Q: The target is a DUF5329 domain-containing protein from Pseudomonadota, possibly just one domain of it: MTVTRFIAALGMSMSMLMLKPLHLQGADSTEHEVRLLIDAIAASRCNFNRNGRQHTAEEAAAHLELKYARAGRHIDSADEFITQLASSSSFTGRPYLMSCEGDTLPAGEWMIDALEQIRAHTQSLDQSTVSG
The starting binder is a nanobody, numbered sequentially along its chain: QVQLQESGGGLVQAGGSLRLSCTYSGQGVRILAVGWFRQAPGKERETVATITMKRDITQYADAVKGRFTISRDNAKDTVYLEMNSLKPEDTAVYYCASLAINSGSRLYFNWGQGTQVTVSS
How does it sit?

A: Every structure and outcome here is computed, not measured. The nanobody lies across a mostly helical face. Its CDR1 and CDR2 meet the target stretch from His32 to Arg45, with binder Arg55 forming salt bridges to target Asp39 and Glu65. In CDR3, Leu99, Leu107 and Phe109 rest along the target helix from Ala114 to His121.

Q: The first step is p.Ile57Tyr in CDR2, where isoleucine only grazes target His32. What happens?

A: Predicted affinity holds level, so the starting design remains the reference, the best so far. Tyrosine settles against His32, but that closer contact apparently adds little.

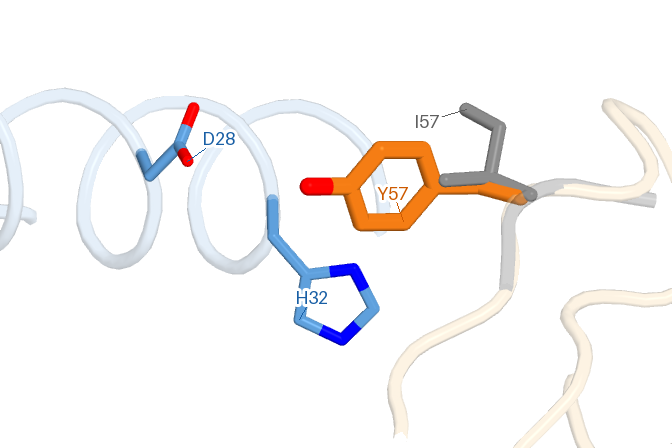
Close-up of p.Ile57Tyr with target Asp28 and His32, showing the old side chain in gray, the new one in orange and target residues in blue. Dashes in these pictures mark polar contacts in a single prediction; only those that persist from model to model count as bonds in the text.

Q: What about p.Leu32Trp, p.Ala33Tyr, p.Thr50Arg and p.Phe109Met together? Binder Leu32 touches target Asp39 and Ala40, Ala33 skims target Leu36 and His121, and Thr50 and Phe109 lean on His121, the latter also on target Ala120.

A: This comes out far behind in the prediction and is dropped. The pose shifts: tryptophan spreads to target Leu36, Ala114 and Ile118, while arginine gives up His121 and methionine loses Ala120. The added bulk may pry the surfaces out of register, though no single substitution can be blamed.

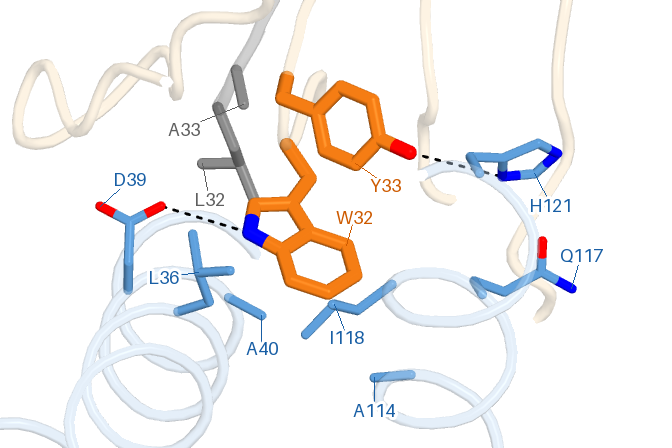
The substitutions p.Leu32Trp and p.Ala33Tyr with target Leu36, Asp39, Ala40, Ala114, Gln117, Ile118 and His121.

Q: How does p.Ile57Leu fare, replacing that isoleucine at the edge of target His32?

A: Predicted affinity rises, and this becomes the reference. Leucine lies against target Arg35, and binder Leu107 picks up target Ala40 and Trp110. Leucine branches farther from the backbone than isoleucine, which may let it reach the hydrocarbon stretch of the arginine side chain.

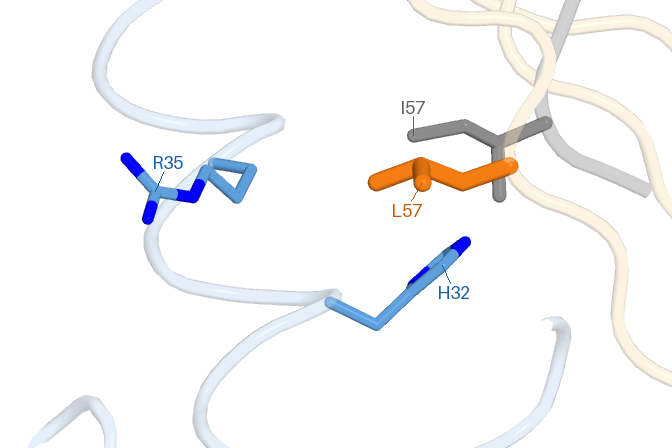
Close-up of p.Ile57Leu with target His32 and Arg35.

Q: Next are p.Arg30Pro, p.Gly104Arg, p.Leu107Ile and p.Phe109Pro. Binder Arg30 hydrogen-bonds to the backbone of target Ala43, near target Arg45, and Gly104 brushes target Glu101. Leu107 sits among target Ala40, Trp110, Ala114, Gln117 and Ile118, and Phe109 rests on target His121. Where does that leave things?

A: The prediction is a draw, and the reference stands. Pro30 removes both the hydrogen bond and a pairing of like charges, Arg104 hardly reaches Glu101, Ile107 loses Trp110 and Ile118, and Pro109 leaves His121. Gains and losses may cancel.

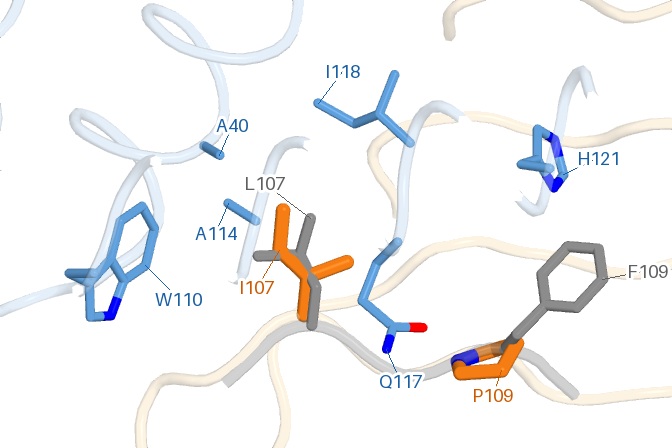
The substitutions p.Leu107Ile and p.Phe109Pro with target Ala40, Trp110, Ala114, Gln117, Ile118 and His121.

Q: And p.Phe109Leu, exchanging the CDR3 ring that rests on target His121?

A: The design is more likely to bind, by the model, and is carried forward. Leucine touches target Gln117 and Ala120 as well as His121. These lie on neighboring helical turns, and a flexible side chain may follow that contour better than a flat ring.

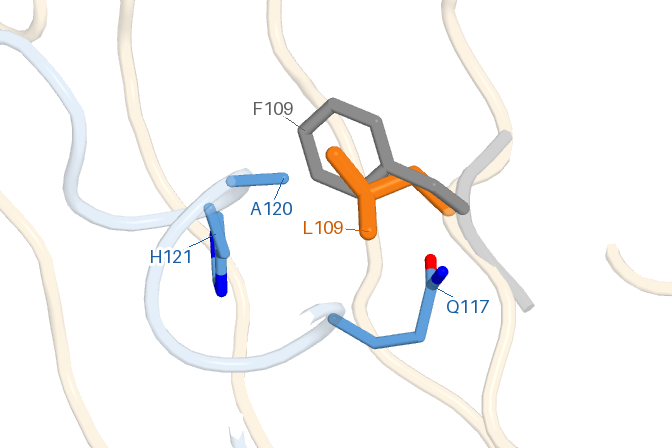
Close-up of p.Phe109Leu with target Gln117, Ala120 and His121.

Q: Binder Thr52, in CDR2, sits against target Leu36. What does p.Thr52Leu do?

A: Predicted affinity falls, so threonine stays. Leucine keeps Leu36 and adds target His32, so the contacts alone do not explain the loss. The space may simply suit a smaller side chain.

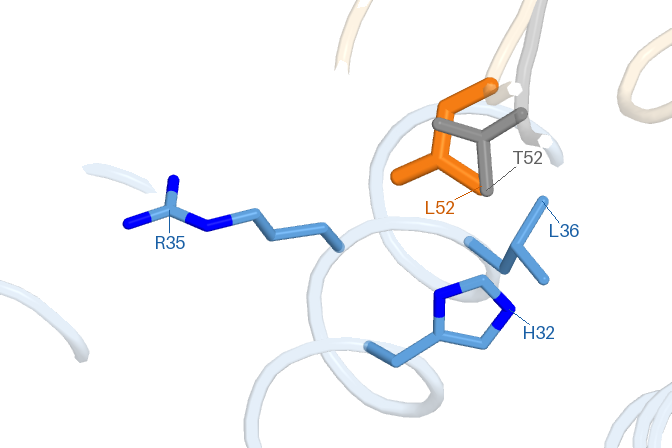
Close-up of p.Thr52Leu with target His32, Arg35 and Leu36.

Q: What of p.Val34Ile in CDR1, where valine is only just in reach of target His121?

A: The prediction hardly moves, and valine is kept at this step. Isoleucine is just as marginal to His121, so its extra carbon seems to find nothing on the target.

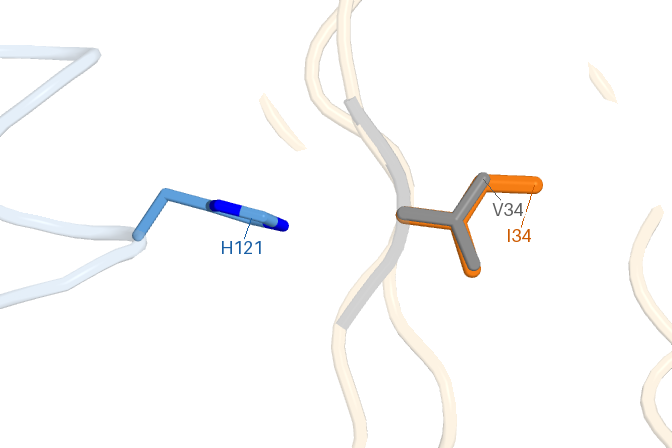
Close-up of p.Val34Ile with target His121.

Q: Binder Met53, in CDR2, has no consistent contact with the target. Does p.Met53Leu matter?

A: By the model, binding is about as likely as before, and the reference is unchanged. Leucine also stays clear of the target, which probably explains the tie.

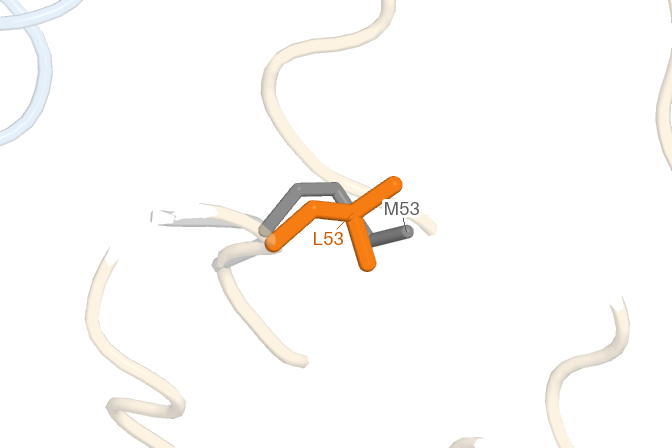
Close-up of p.Met53Leu, with the old binder laid onto the new pose and no target residue near enough to draw.

Q: Binder Arg30, in CDR1, touches target Ala43 and sits near the positive charge of target Arg45. How does p.Arg30Tyr compare?

A: It comes out even in the prediction and is not adopted. Tyrosine keeps Ala43 and removes the like charge, while binder Thr47 loses its hydrogen bonds to target Ser124. Either the repulsion costs little or other changes offset the relief.

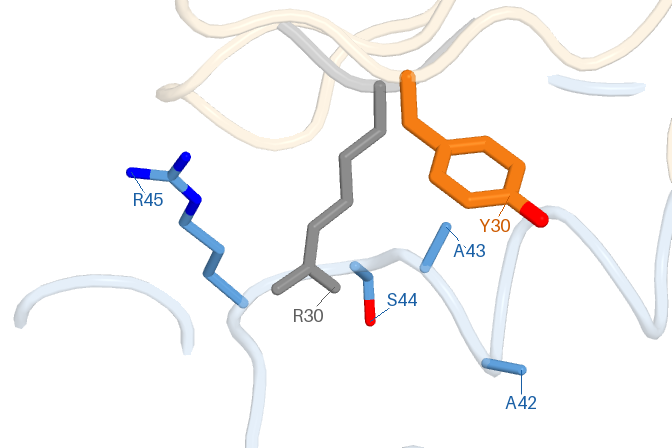
Close-up of p.Arg30Tyr with target Ala42, Ala43, Ser44 and Arg45.

Q: The backbone of binder Gly35 hydrogen-bonds to target His121. What follows from p.Gly35Ser?

A: Predicted affinity stays about the same, and glycine remains. Serine keeps that bond and adds hydrogen bonding and packing with His121. A hydroxyl must shed water to make such bonds, which may cancel their benefit.

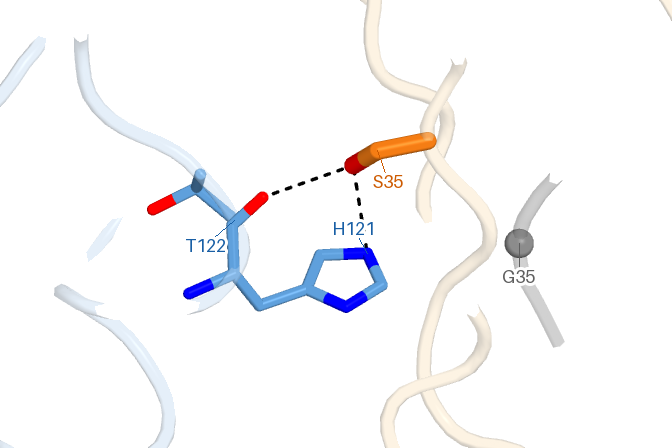
Close-up of p.Gly35Ser with target His121 and Thr122.

Q: Now take p.Arg30Gly, p.Thr52Ile, p.Leu57Val and p.Leu99Met. The outgoing residues touch target Ala43, Leu36 and Arg35 respectively, with Leu99 against target Gln117, Ile118 and His121. What is the result?

A: The design is much less likely to bind, by the model, and is set aside. Gly30 loses touch with the target, Val57 scarcely reaches Arg35, Met99 loses Gln117, and Ile52 adds target His32. Thinner packing and extra bulk at position 52 could both contribute, but their shares are unknown.

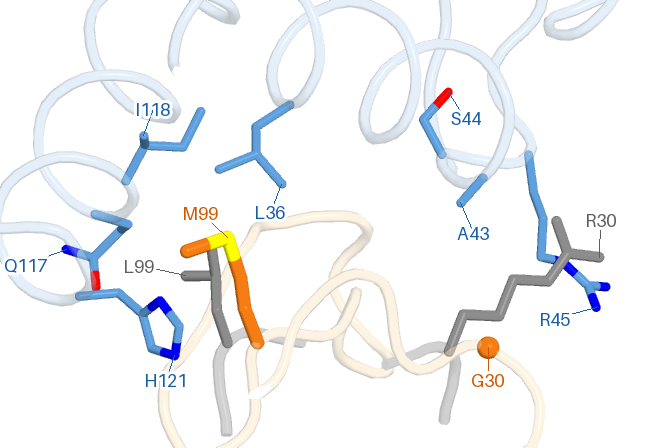
The substitutions p.Leu99Met and p.Arg30Gly with target Leu36, Ala43, Ser44, Arg45, Gln117, Ile118 and His121.

Q: Binder Leu107 nestles among target Ala40, Trp110, Ala114, Gln117 and Ile118. What does the model make of p.Leu107Tyr?

A: Predicted affinity falls sharply, so leucine stays. Tyrosine retains only Ala114 and Gln117, and binder Leu109 loses target Gln117 and Ala120. This largely nonpolar hollow between helices seems too tight for a long ring with a polar tip, whereas isoleucine was tolerated within a combination.

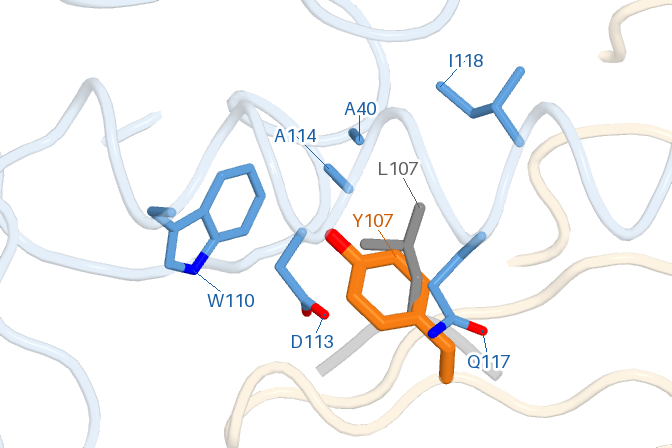
Close-up of p.Leu107Tyr with target Ala40, Trp110, Asp113, Ala114, Gln117 and Ile118.

Q: In CDR3, Ser105 touches target Cys100 and hydrogen-bonds through its backbone to target Trp110. What about p.Ser105Thr?

A: Neither version comes out ahead in the prediction, and the reference holds. Threonine loses those contacts and only skims Trp110 and target Glu101, but binder Ile101 gains target Ser44 and Trp110 in place of Ala40. The loop may compensate by resettling.

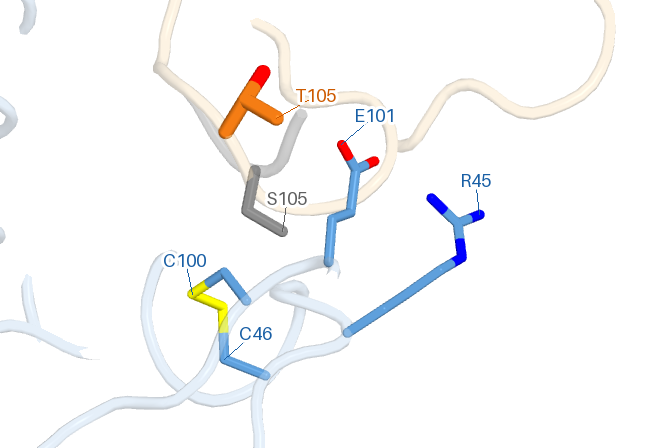
Close-up of p.Ser105Thr with target Arg45, Cys46, Cys100 and Glu101.

Q: And p.Ile101Leu, where the binder's CDR3 isoleucine lies on target Ala40 and Ala43?

A: There is no real change in predicted affinity, so isoleucine stays. Leucine touches Ala43 and target Trp110, while binder Leu107 loses Trp110. The nonpolar contact appears to be redistributed rather than increased.

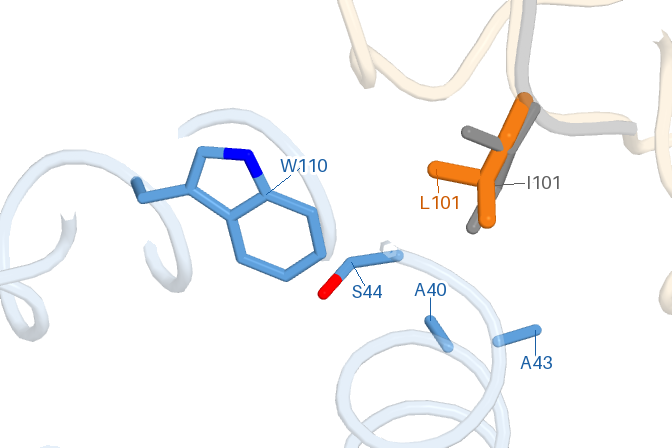
Close-up of p.Ile101Leu with target Ala40, Ala43, Ser44 and Trp110.

Q: Consider p.Arg30Leu, p.Ala97Glu, p.Ser105Ile and p.Leu109Val. Binder Arg30 touches target Ala43, Ala97 grazes target His121, Ser105 meets target Cys100 and Trp110, and Leu109 spans target Gln117, Ala120 and His121. How does this set do?

A: It comes out behind in the prediction and is not kept. Leu30 holds Ala43, Ile105 trades Cys100 for target Glu101, and Val109 keeps only His121. Glu97 hydrogen-bonds to His121, but binder Gly35 and Thr47 lose their bonds to that histidine and target Ser124. Burying a charge or shortening residue 109 might be responsible, though neither is isolated.

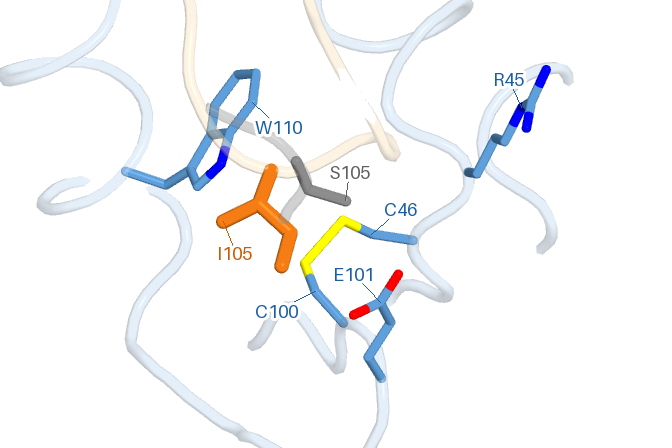
Close-up of p.Ser105Ile with target Arg45, Cys46, Cys100, Glu101 and Trp110.

Q: What happens with p.Leu109Arg, at the leucine spanning target Gln117, Ala120 and His121?

A: Binding is about equally likely, by the model, and leucine is retained. Arginine loses Gln117 but lies along Ala120 and His121 and hydrogen-bonds to the Ala120 backbone. Its flexible stem probably stands in for leucine while its charged tip stays exposed.

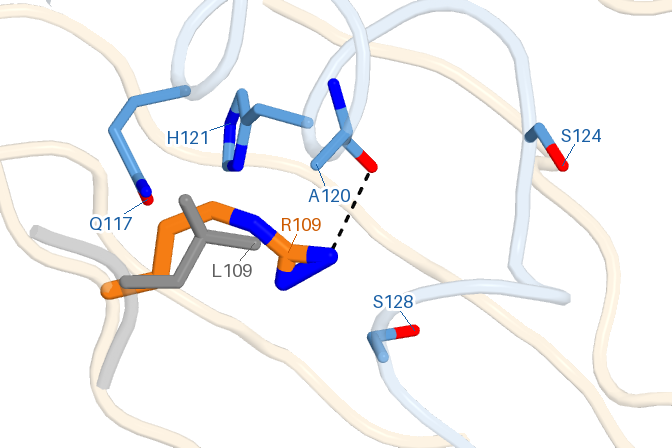
Close-up of p.Leu109Arg with target Gln117, Ala120, His121, Ser124 and Ser128.

Q: What about p.Val34Ile, p.Gly104Ser, p.Ser105Gly and p.Tyr108Phe together? Binder Val34 and Tyr108 just brush target His121 and Gln117 respectively, Gly104 has no lasting contact, and Ser105 meets target Cys100 and Trp110.

A: This comes out ahead in the prediction and becomes the reference. Ser104 and binder Ser103 now hydrogen-bond to target Glu101, Gly105 keeps the backbone bond to Trp110, and Ile34 and Phe108 remain peripheral. Glycine may let the loop turn its serines toward the carboxylate. However, only p.Val34Ile has been seen alone, without effect, so the credit stays with the group.

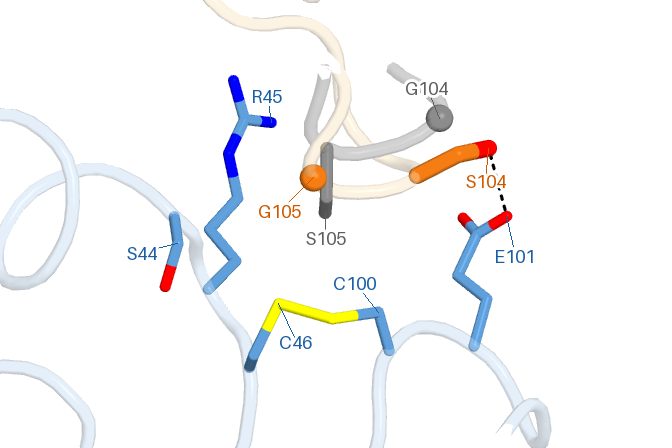
The substitutions p.Ser105Gly and p.Gly104Ser with target Ser44, Arg45, Cys46, Cys100 and Glu101.

Q: Which design is best overall?

A: The one carrying p.Val34Ile, p.Ile57Leu, p.Gly104Ser, p.Ser105Gly, p.Tyr108Phe and p.Phe109Leu. Its predicted affinity is far above that of the start, and its interface is modelled with confidence. Its sequence is: QVQLQESGGGLVQAGGSLRLSCTYSGQGVRILAIGWFRQAPGKERETVATITMKRDLTQYADAVKGRFTISRDNAKDTVYLEMNSLKPEDTAVYYCASLAINSSGRLFLNWGQGTQVTVSS

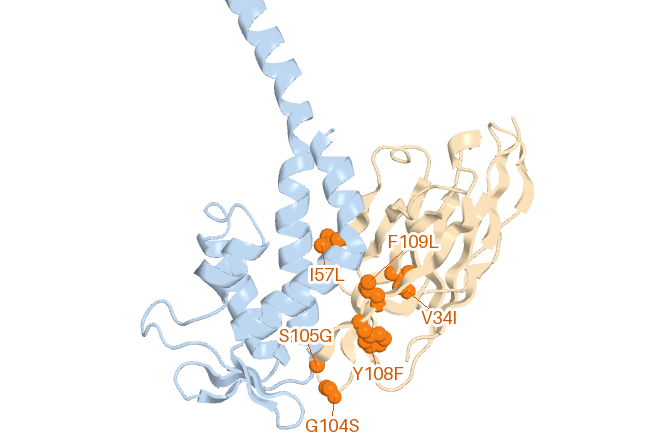
The whole final complex, with the target pale blue, the binder pale orange and side chains that differ from the start as orange spheres.

Q: What does this target want from a binder?

A: The predictions favor aliphatic side chains fitted to its helices: leucine at binder position 107 among target Ala40, Trp110 and Ala114, at 57 against target Arg35, and at 109 along target Ala120 and His121, where arginine also serves. Binder Leu99 and Ile101 complete that nonpolar surface, with a small threonine at 52 against target Leu36.

Around it, the best design keeps binder Arg55 paired with target Asp39 and Glu65, and presents serines at 103 and 104 to target Glu101, though these polar contacts are not tested singly. The predictions disfavor tyrosine at 107, leucine at 52, and the combination that adds bulk at 32, 33 and 50. Extra contacts alone, as with Tyr57 or Ser35 on the binder, bring no predicted gain.